A minibinder against a DUF4143 domain-containing protein

The target is a DUF4143 domain-containing protein from Sandaracinus amylolyticus, and the sequence used here may be a single domain of it. The site lies mostly near its C-terminus: a helical stretch bearing A103, R104, L106, T107, R109 and S110, with R102 in the preceding loop, W123 on a strand, and G125 to V127 in the tail.

Target sequence: MRLWRGRVAVTAERVTTALRSRAFLAANEHELHEGIESALRYDGVEFEREVRLDARSRVDFLTDDGVAIEVKVDGAVGEVARQLERYARSPRVTSVVLVTTRARHLTLRSFATMADKPLAVVWLGGVA

Starting binder, 83 residues: MEFEEKYEAMLKLLKALIVAYPEDKEYLEELEEDMRSVLDEIRSVKFSPEERERFERAAREMFIEFLNTLISFIIRKERKRKQ

In silico complex, binder last:
């Protein structure tokens, strides 16, 4: 008899745990993207980079299970919120994770969801 | 509002930390800028009752996260100063 095993789904919680378990010391956004990629690979998370969701939307990372990960090192909270809402509307996206170096973006946690999909915010400034 | 008092106290703490740890000025000033931006948003937003509940919960969690971060920062800096 052969046993069939499904792959454990990658959720926003697994992504945030993977990112929080590593210290990032990044001088610029490029190094931050590389650190995030390394954390995801170390945890066995399959993903694509720079994914076009539609003509107007390109997300930094999209996991095979539809977790959209966007990286921010600045930006007004309202502009970030609108961007994440656009990503969440895509049928390819099941949840959204914002990874930010700016503590001001934590105010986005006051939103329960983006387009009825889960939102998680990871602040990297508190890990130094 | 209670949030405003807590955030103003944290801003005073950050100013003292900049004096105490001038080598970390850039990091501490960026954090101060972000916290001031949060305070400004609190002052400018009119909330429905439901929005107020969500915001108050988020603000408590954010404040605790800021406080823990600053405490951890102080502990690490003081540990490095010991022989």
């Amino acid at each position: 008899m052969r046993l069939w095993r499904g792959r454990v789904a990658v959720t926003a919680e697994r992504v945030t745990t993977a990112l929080r378990s590593r210290a990032f010391l990044a001088a610029n956004e490029h190094e931050l993207h590389e650190g995030i990629e390394s954390a995801l690979r170390y945890d066995g998370v399959e993903f694509e980079r720079e994914v076009r969701l539609d003509a107007r939307s390109r997300v930094d990372f999209l996991t095979d299970d539809g977790v959209a990960i966007e990286v921010k090192v600045d930006g007004a909270v309202g502009e970030v919120a609108r961007q994440l809402e656009r990503y969440a509307r895509s049928p390819r996206v099941t949840s959204v994770v914002l990874v930010t170096t700016r503590a001001r973006h934590l105010t986005l946690r006051s939103f329960a969801t983006m387009a009825d999909k889960p939102l998680a915010v990871v602040w990297l400034g508190g890990v130094a | 509002m209670e949030f405003e008092e807590k955030y103003e106290a944290m801003l005073k703490l950050l100013k003292a930390l900049i004096v105490a740890y001038p080598e970390d000025k850039e990091y501490l000033e960026e954090l101060e800028e972000d916290m001031r931006s949060v305070l400004d948003e609190i002052r400018s937003v009119k909330f429905s009752p439901e929005e107020r509940e969500r915001f108050e919960r988020a603000a408590r969690e954010m404040f605790i996260e800021f406080l823990n971060t600053l405490i951890s920062f102080i502990i690490r800096k003081e540990r490095k100063r010991k022989q």

The binder meets this site with its second and third helices. Nothing here has been measured; the structures and binding effects are all computational predictions. Each variant is compared with the parent sequence, meaning the best design up to that point.

The first variant combines L31->R and E65->Q. Binder L31 and E65 both rest against target W123, and E65 also forms a salt bridge with target R109. Within the binder, the pair of changes greatly decreases its predicted affinity for the target. No reliable bound arrangement emerges. Putting a charge in place of leucine and neutralizing the partner of R109 could each be costly, and this variant cannot separate them.

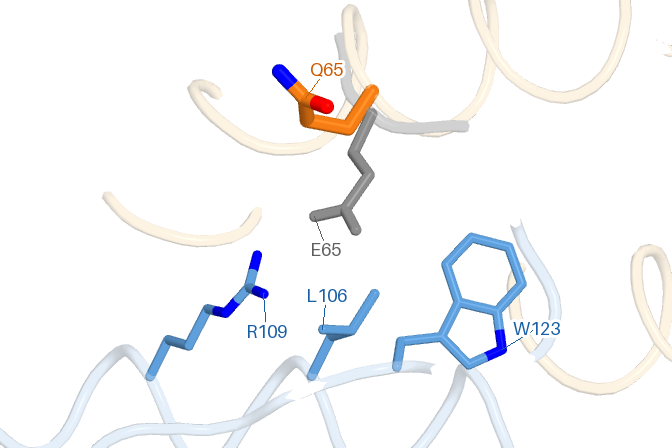
E65->Q near target L106, R109 and W123, with the variant laid onto the parent's pose; the old side chain is gray, the new one orange and target residues blue. Throughout, dashed lines are the polar contacts of just the one model drawn; the text counts only contacts that most of the models share.

Next come D34->F and E65->Y. Binder D34, on helix 2, lies against target R102, A103 and R104, pairing with both arginines and hydrogen bonding to the A103 backbone, while E65 pairs with R109. With these mutations, the modelled binder appears to bind much less tightly. Its placement is uncertain, probably because two bulky, uncharged rings leave those arginines without their acidic partners.

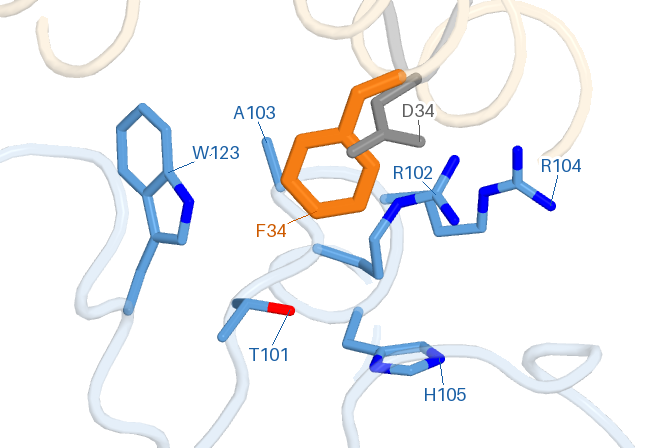
D34->F, overlaid on the parent's pose, with target T101 to H105 and W123.

E41->A is tried with M62->Y. Binder E41 only grazes target T107, whereas M62, on helix 3, packs against L106 and T107. The combination sharply weakens predicted affinity, and the binder finds no convincing position. I suspect that a rigid, hydroxyl-bearing ring fits poorly where methionine can flex, though the alanine may contribute.

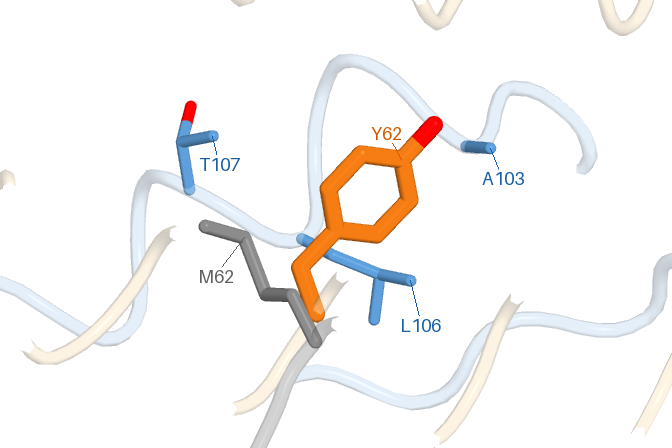
M62->Y beside target A103, L106 and T107.

D34->V and S37->D remove the aspartate between target R102 and R104 and introduce one a helical turn along, where serine touches R104. The change greatly lowers computed affinity, with no trustworthy complex to inspect. An acid nearby apparently does not make up for one at position 34, although valine's modest helix propensity or the new aspartate itself could also hurt.

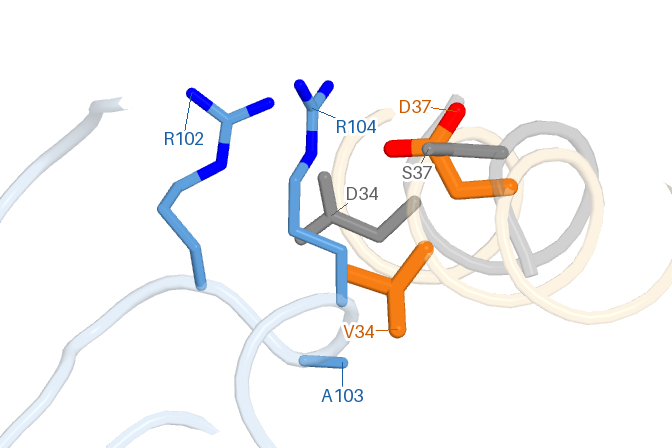
D34->V and S37->D, superposed on the parent's pose, near target R102, A103 and R104.

E41->M and E65->R replace the glutamate at the fringe of target T107 and the one paired with R109. The binder is predicted to bind far less tightly, and its docking is unresolved. Charge reversal is the obvious suspect, since an arginine at 65 would face another arginine, but the methionine is not tested alone.

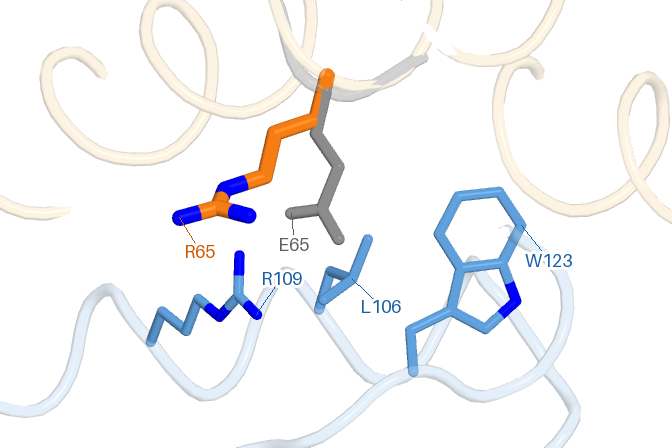
E65->R, placed on the parent's pose, with target L106, R109 and W123.

E30->M and V38->I both fall on helix 2, where E30 lies against target R102 without a salt bridge and V38 touches T107. Together they improve predicted affinity. M30 keeps the contact with R102, and I38 reaches R104 as well as T107. An arginine's stem offers nonpolar surface, so both side chains may be packing more snugly there, though I cannot divide the credit. Both mutations enter the parent sequence.

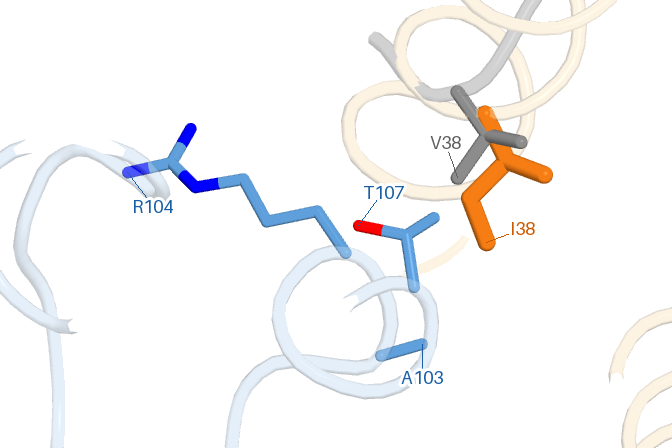
V38->I against target A103, R104 and T107.

D34->Q comes alone, exchanging the aspartate that engages target R102, R104 and the A103 backbone for a longer, neutral amide. This change greatly decreases modelled affinity, and no dependable binding mode remains. Here the loss belongs to position 34. Glutamine can still hydrogen bond, so polarity is apparently insufficient; the charge, the short reach or both seem to matter.

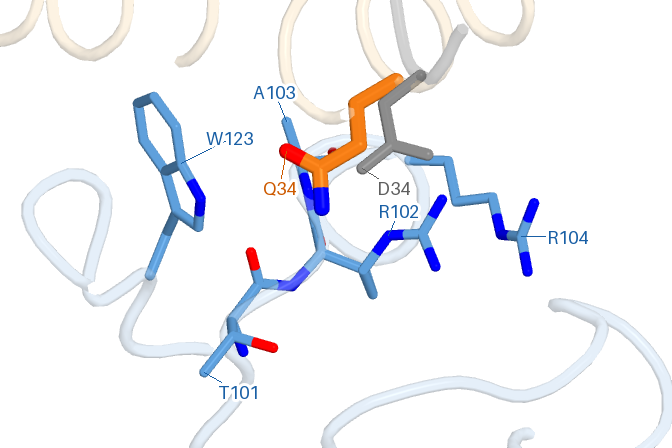
D34->Q, laid over the parent's pose, with target T101 to R104 and W123.

E65->L is also a single mutation, at the glutamate that touches target W123 and pairs with R109. With it, the binder is expected to bind less tightly. Leucine keeps the W123 contact but cannot form the salt bridge. Binder M62 gains target A103, while Y27 loses its packing on G125 and both R54 and F55 lose interactions with S110. Nonpolar contact alone seems to do only part of the glutamate's job.

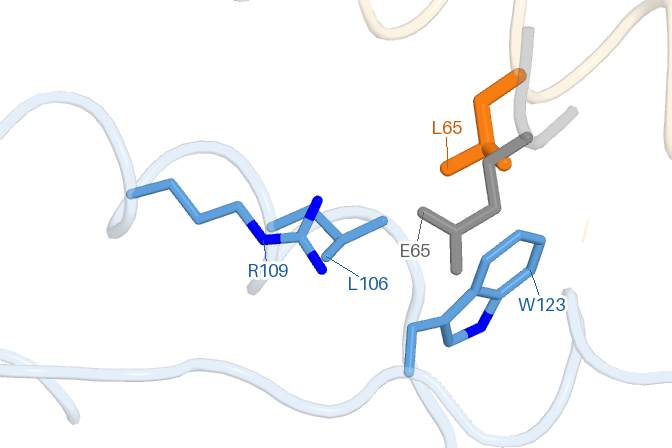
E65->L among target L106, R109 and W123.

D34->E and E65->I lengthen the acid between target R102 and R104 and replace the one facing R109 with a branched hydrocarbon. Predicted affinity falls steeply, and the complex cannot be placed with confidence. An extra methylene might push the carboxylate out of register, but with E65 also gone, this does not establish that glutamate fails at 34.

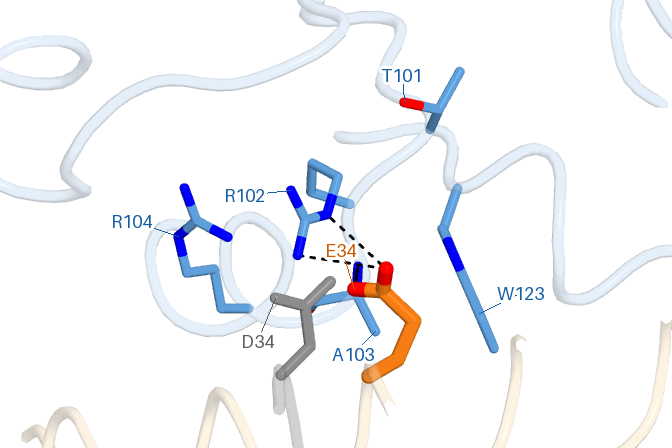
D34->E near target T101 to R104 and W123.

E41->L is paired with F66->I. In the current parent sequence, E41 touches and hydrogen bonds to target T107, and F66 packs against A103, L106 and W123. These changes greatly increase the binder's predicted affinity. L41 reaches V77, on another target helix, and I66 retains A103 and W123 while giving up L106. Binder A58 picks up T107, and M62 shifts from T107 toward A103 and R104; Y27 loses its packing on G125, and S37 leaves R104. Leucine may be exploiting a new hydrophobic patch while the smaller isoleucine lets helix 3 settle, but neither is isolated. Both are carried forward.

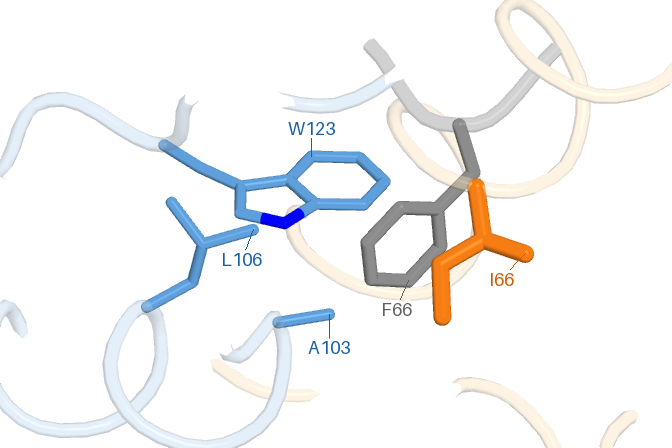
F66->I with target A103, L106 and W123.

D34->W and L41->Y put aromatic rings in place of the aspartate at target R102 and R104 and the leucine on V77. The modelled binder appears to bind much more weakly, with no credible pose. Losing the aspartate could be enough to explain this, so we learn little about tyrosine at 41.

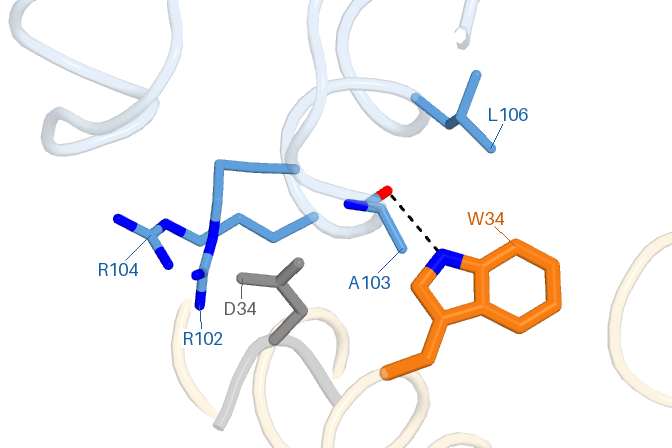
D34->W beside target R102, A103, R104 and L106.

E33->W and R76->Y alter a glutamate paired with target R102 and a helix 3 arginine that has no persistent target contact. This weakens predicted affinity. W33 merely brushes R102 and R104, while Y76 touches the target's terminal A128 and hydrogen bonds to its backbone. Among other shifts, binder L41 moves from V77 to T107 and A58 loses T107. A new contact on a probably mobile tail may be poor compensation for the salt bridge.

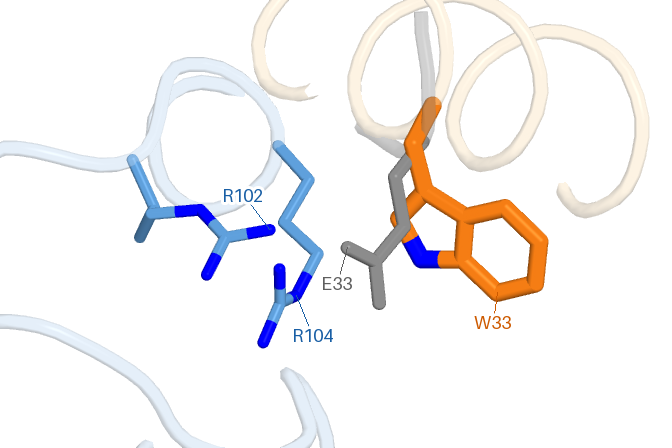
E33->W next to target R102 and R104.

M62->F and I66->A redistribute bulk along helix 3, where M62 touches target A103, R104 and L106, and I66 touches A103 and W123. The change greatly decreases computed affinity. F62 contacts A103, L106 and W123, and A66 keeps only W123. Binder I38 and A58 lose T107, and L41 trades V77 for T107. The ring may hold the helices differently against the target, or alanine may leave a hollow. Both aromatics tried at 62 accompany large predicted losses, though neither comes alone.

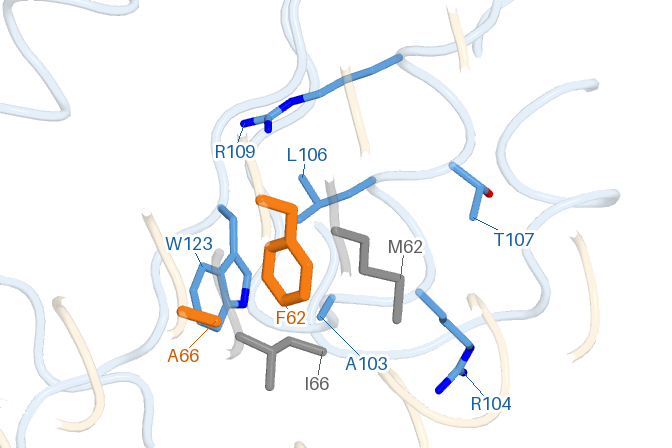
M62->F and I66->A with target A103, R104, L106, T107, R109 and W123.

T69->N changes a single helix 3 residue that lies against target W123. With it, the binder is predicted to bind more tightly. Asparagine keeps that contact, binder Y27 gains packing on target G126, and M62 regains T107. No new hydrogen bond from N69 appears, so the contacts do not really explain the gain; a small readjustment near the target's tail is possible. N69 joins the parent sequence.

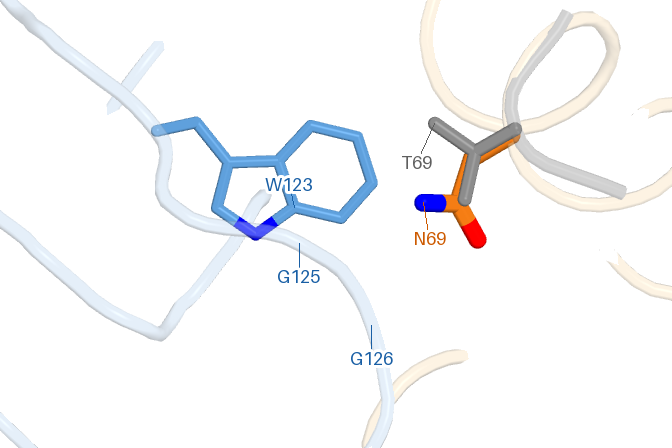
T69->N near target W123, G125 and G126.

I38->H and F55->Q replace two nonpolar side chains, I38 on target R104 and T107, and F55 on T107 and S110. The pair markedly weakens predicted affinity. H38 retains only T107, and Q55 touches and hydrogen bonds to S110. New salt bridges link binder E33 to R104 and E61 to R109, but L41 leaves V77, A58 leaves T107 and D34 loses its packing on R102. The added polar interactions seem not to repay the loss of nonpolar cover around T107.

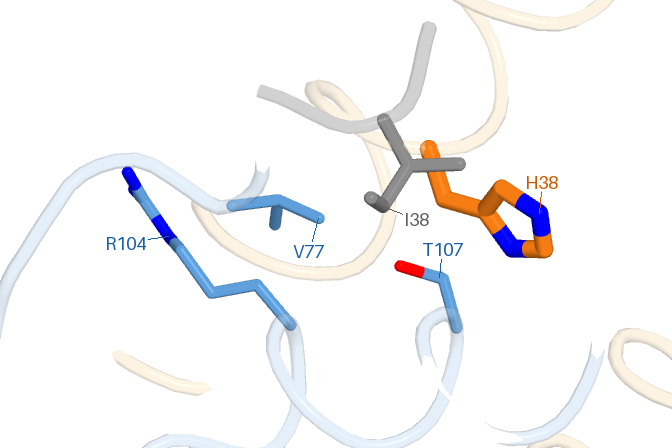
I38->H with target V77, R104 and T107.

F55->Q is then combined with E65->I, removing the ring on target T107 and S110 and the glutamate that now touches L106 and W123 while pairing with R109. These changes greatly reduce modelled affinity. Q55 makes no lasting contact, and I65 keeps only W123. Binder E61 takes up R109, but L41 slips from V77 to T107, A58 loses T107 and R54 loses its hydrogen bond to the S110 backbone. The substitute salt bridge apparently cannot rescue the combined damage.

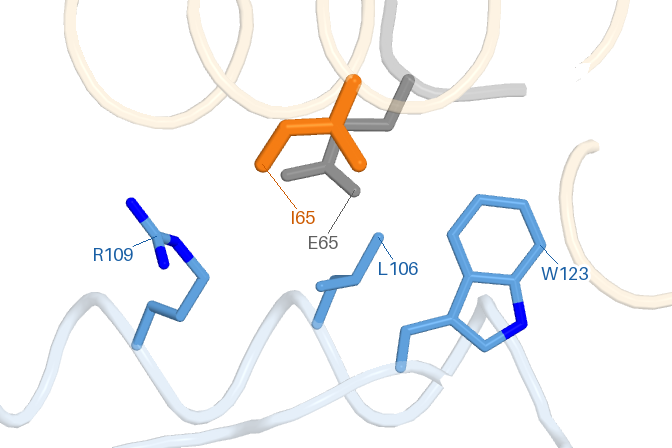
E65->I beside target L106, R109 and W123.

The best design overall carries E30->M, V38->I, E41->L, F66->I and T69->N. Its interface is modelled with confidence, and its predicted binding is far better than that of the starting binder.

Final sequence: MEFEEKYEAMLKLLKALIVAYPEDKEYLEMLEEDMRSILDLIRSVKFSPEERERFERAAREMFIEILNNLISFIIRKERKRKQ

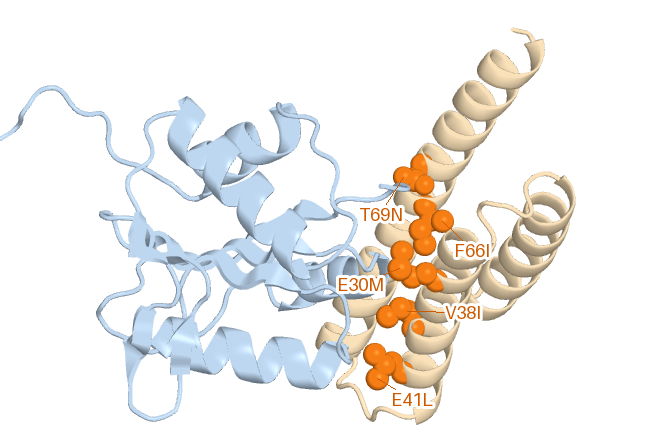
The whole final complex, with the target pale blue, the binder pale orange and the side chains that differ from the start as orange spheres.

For this target, the predictions favor well-placed acids alongside moderately sized hydrophobic side chains. They most clearly favor aspartate at binder position 34, meeting target R102, R104 and the A103 backbone, and glutamate at 65, meeting R109 and W123. Every variant altering either is predicted to bind less well, including a single mutation at each. E33, facing R102, also looks worth keeping, on weaker evidence.

Around these acids, the favored binder residues are methionine at 30 on target R102, isoleucine at 38 on R104 and T107, leucine at 41 on V77, phenylalanine at 55 on T107 and S110, methionine at 62 on A103, L106 and T107, and isoleucine at 66 on A103 and W123. That evidence comes from paired mutations, whereas asparagine at 69, beside W123, earns its place alone. The predictions argue against neutralizing or reversing the key acids and, more tentatively, against aromatic rings at 62, alanine at 66, or polar replacements at 38 and 55, even when these bring new hydrogen bonds or salt bridges.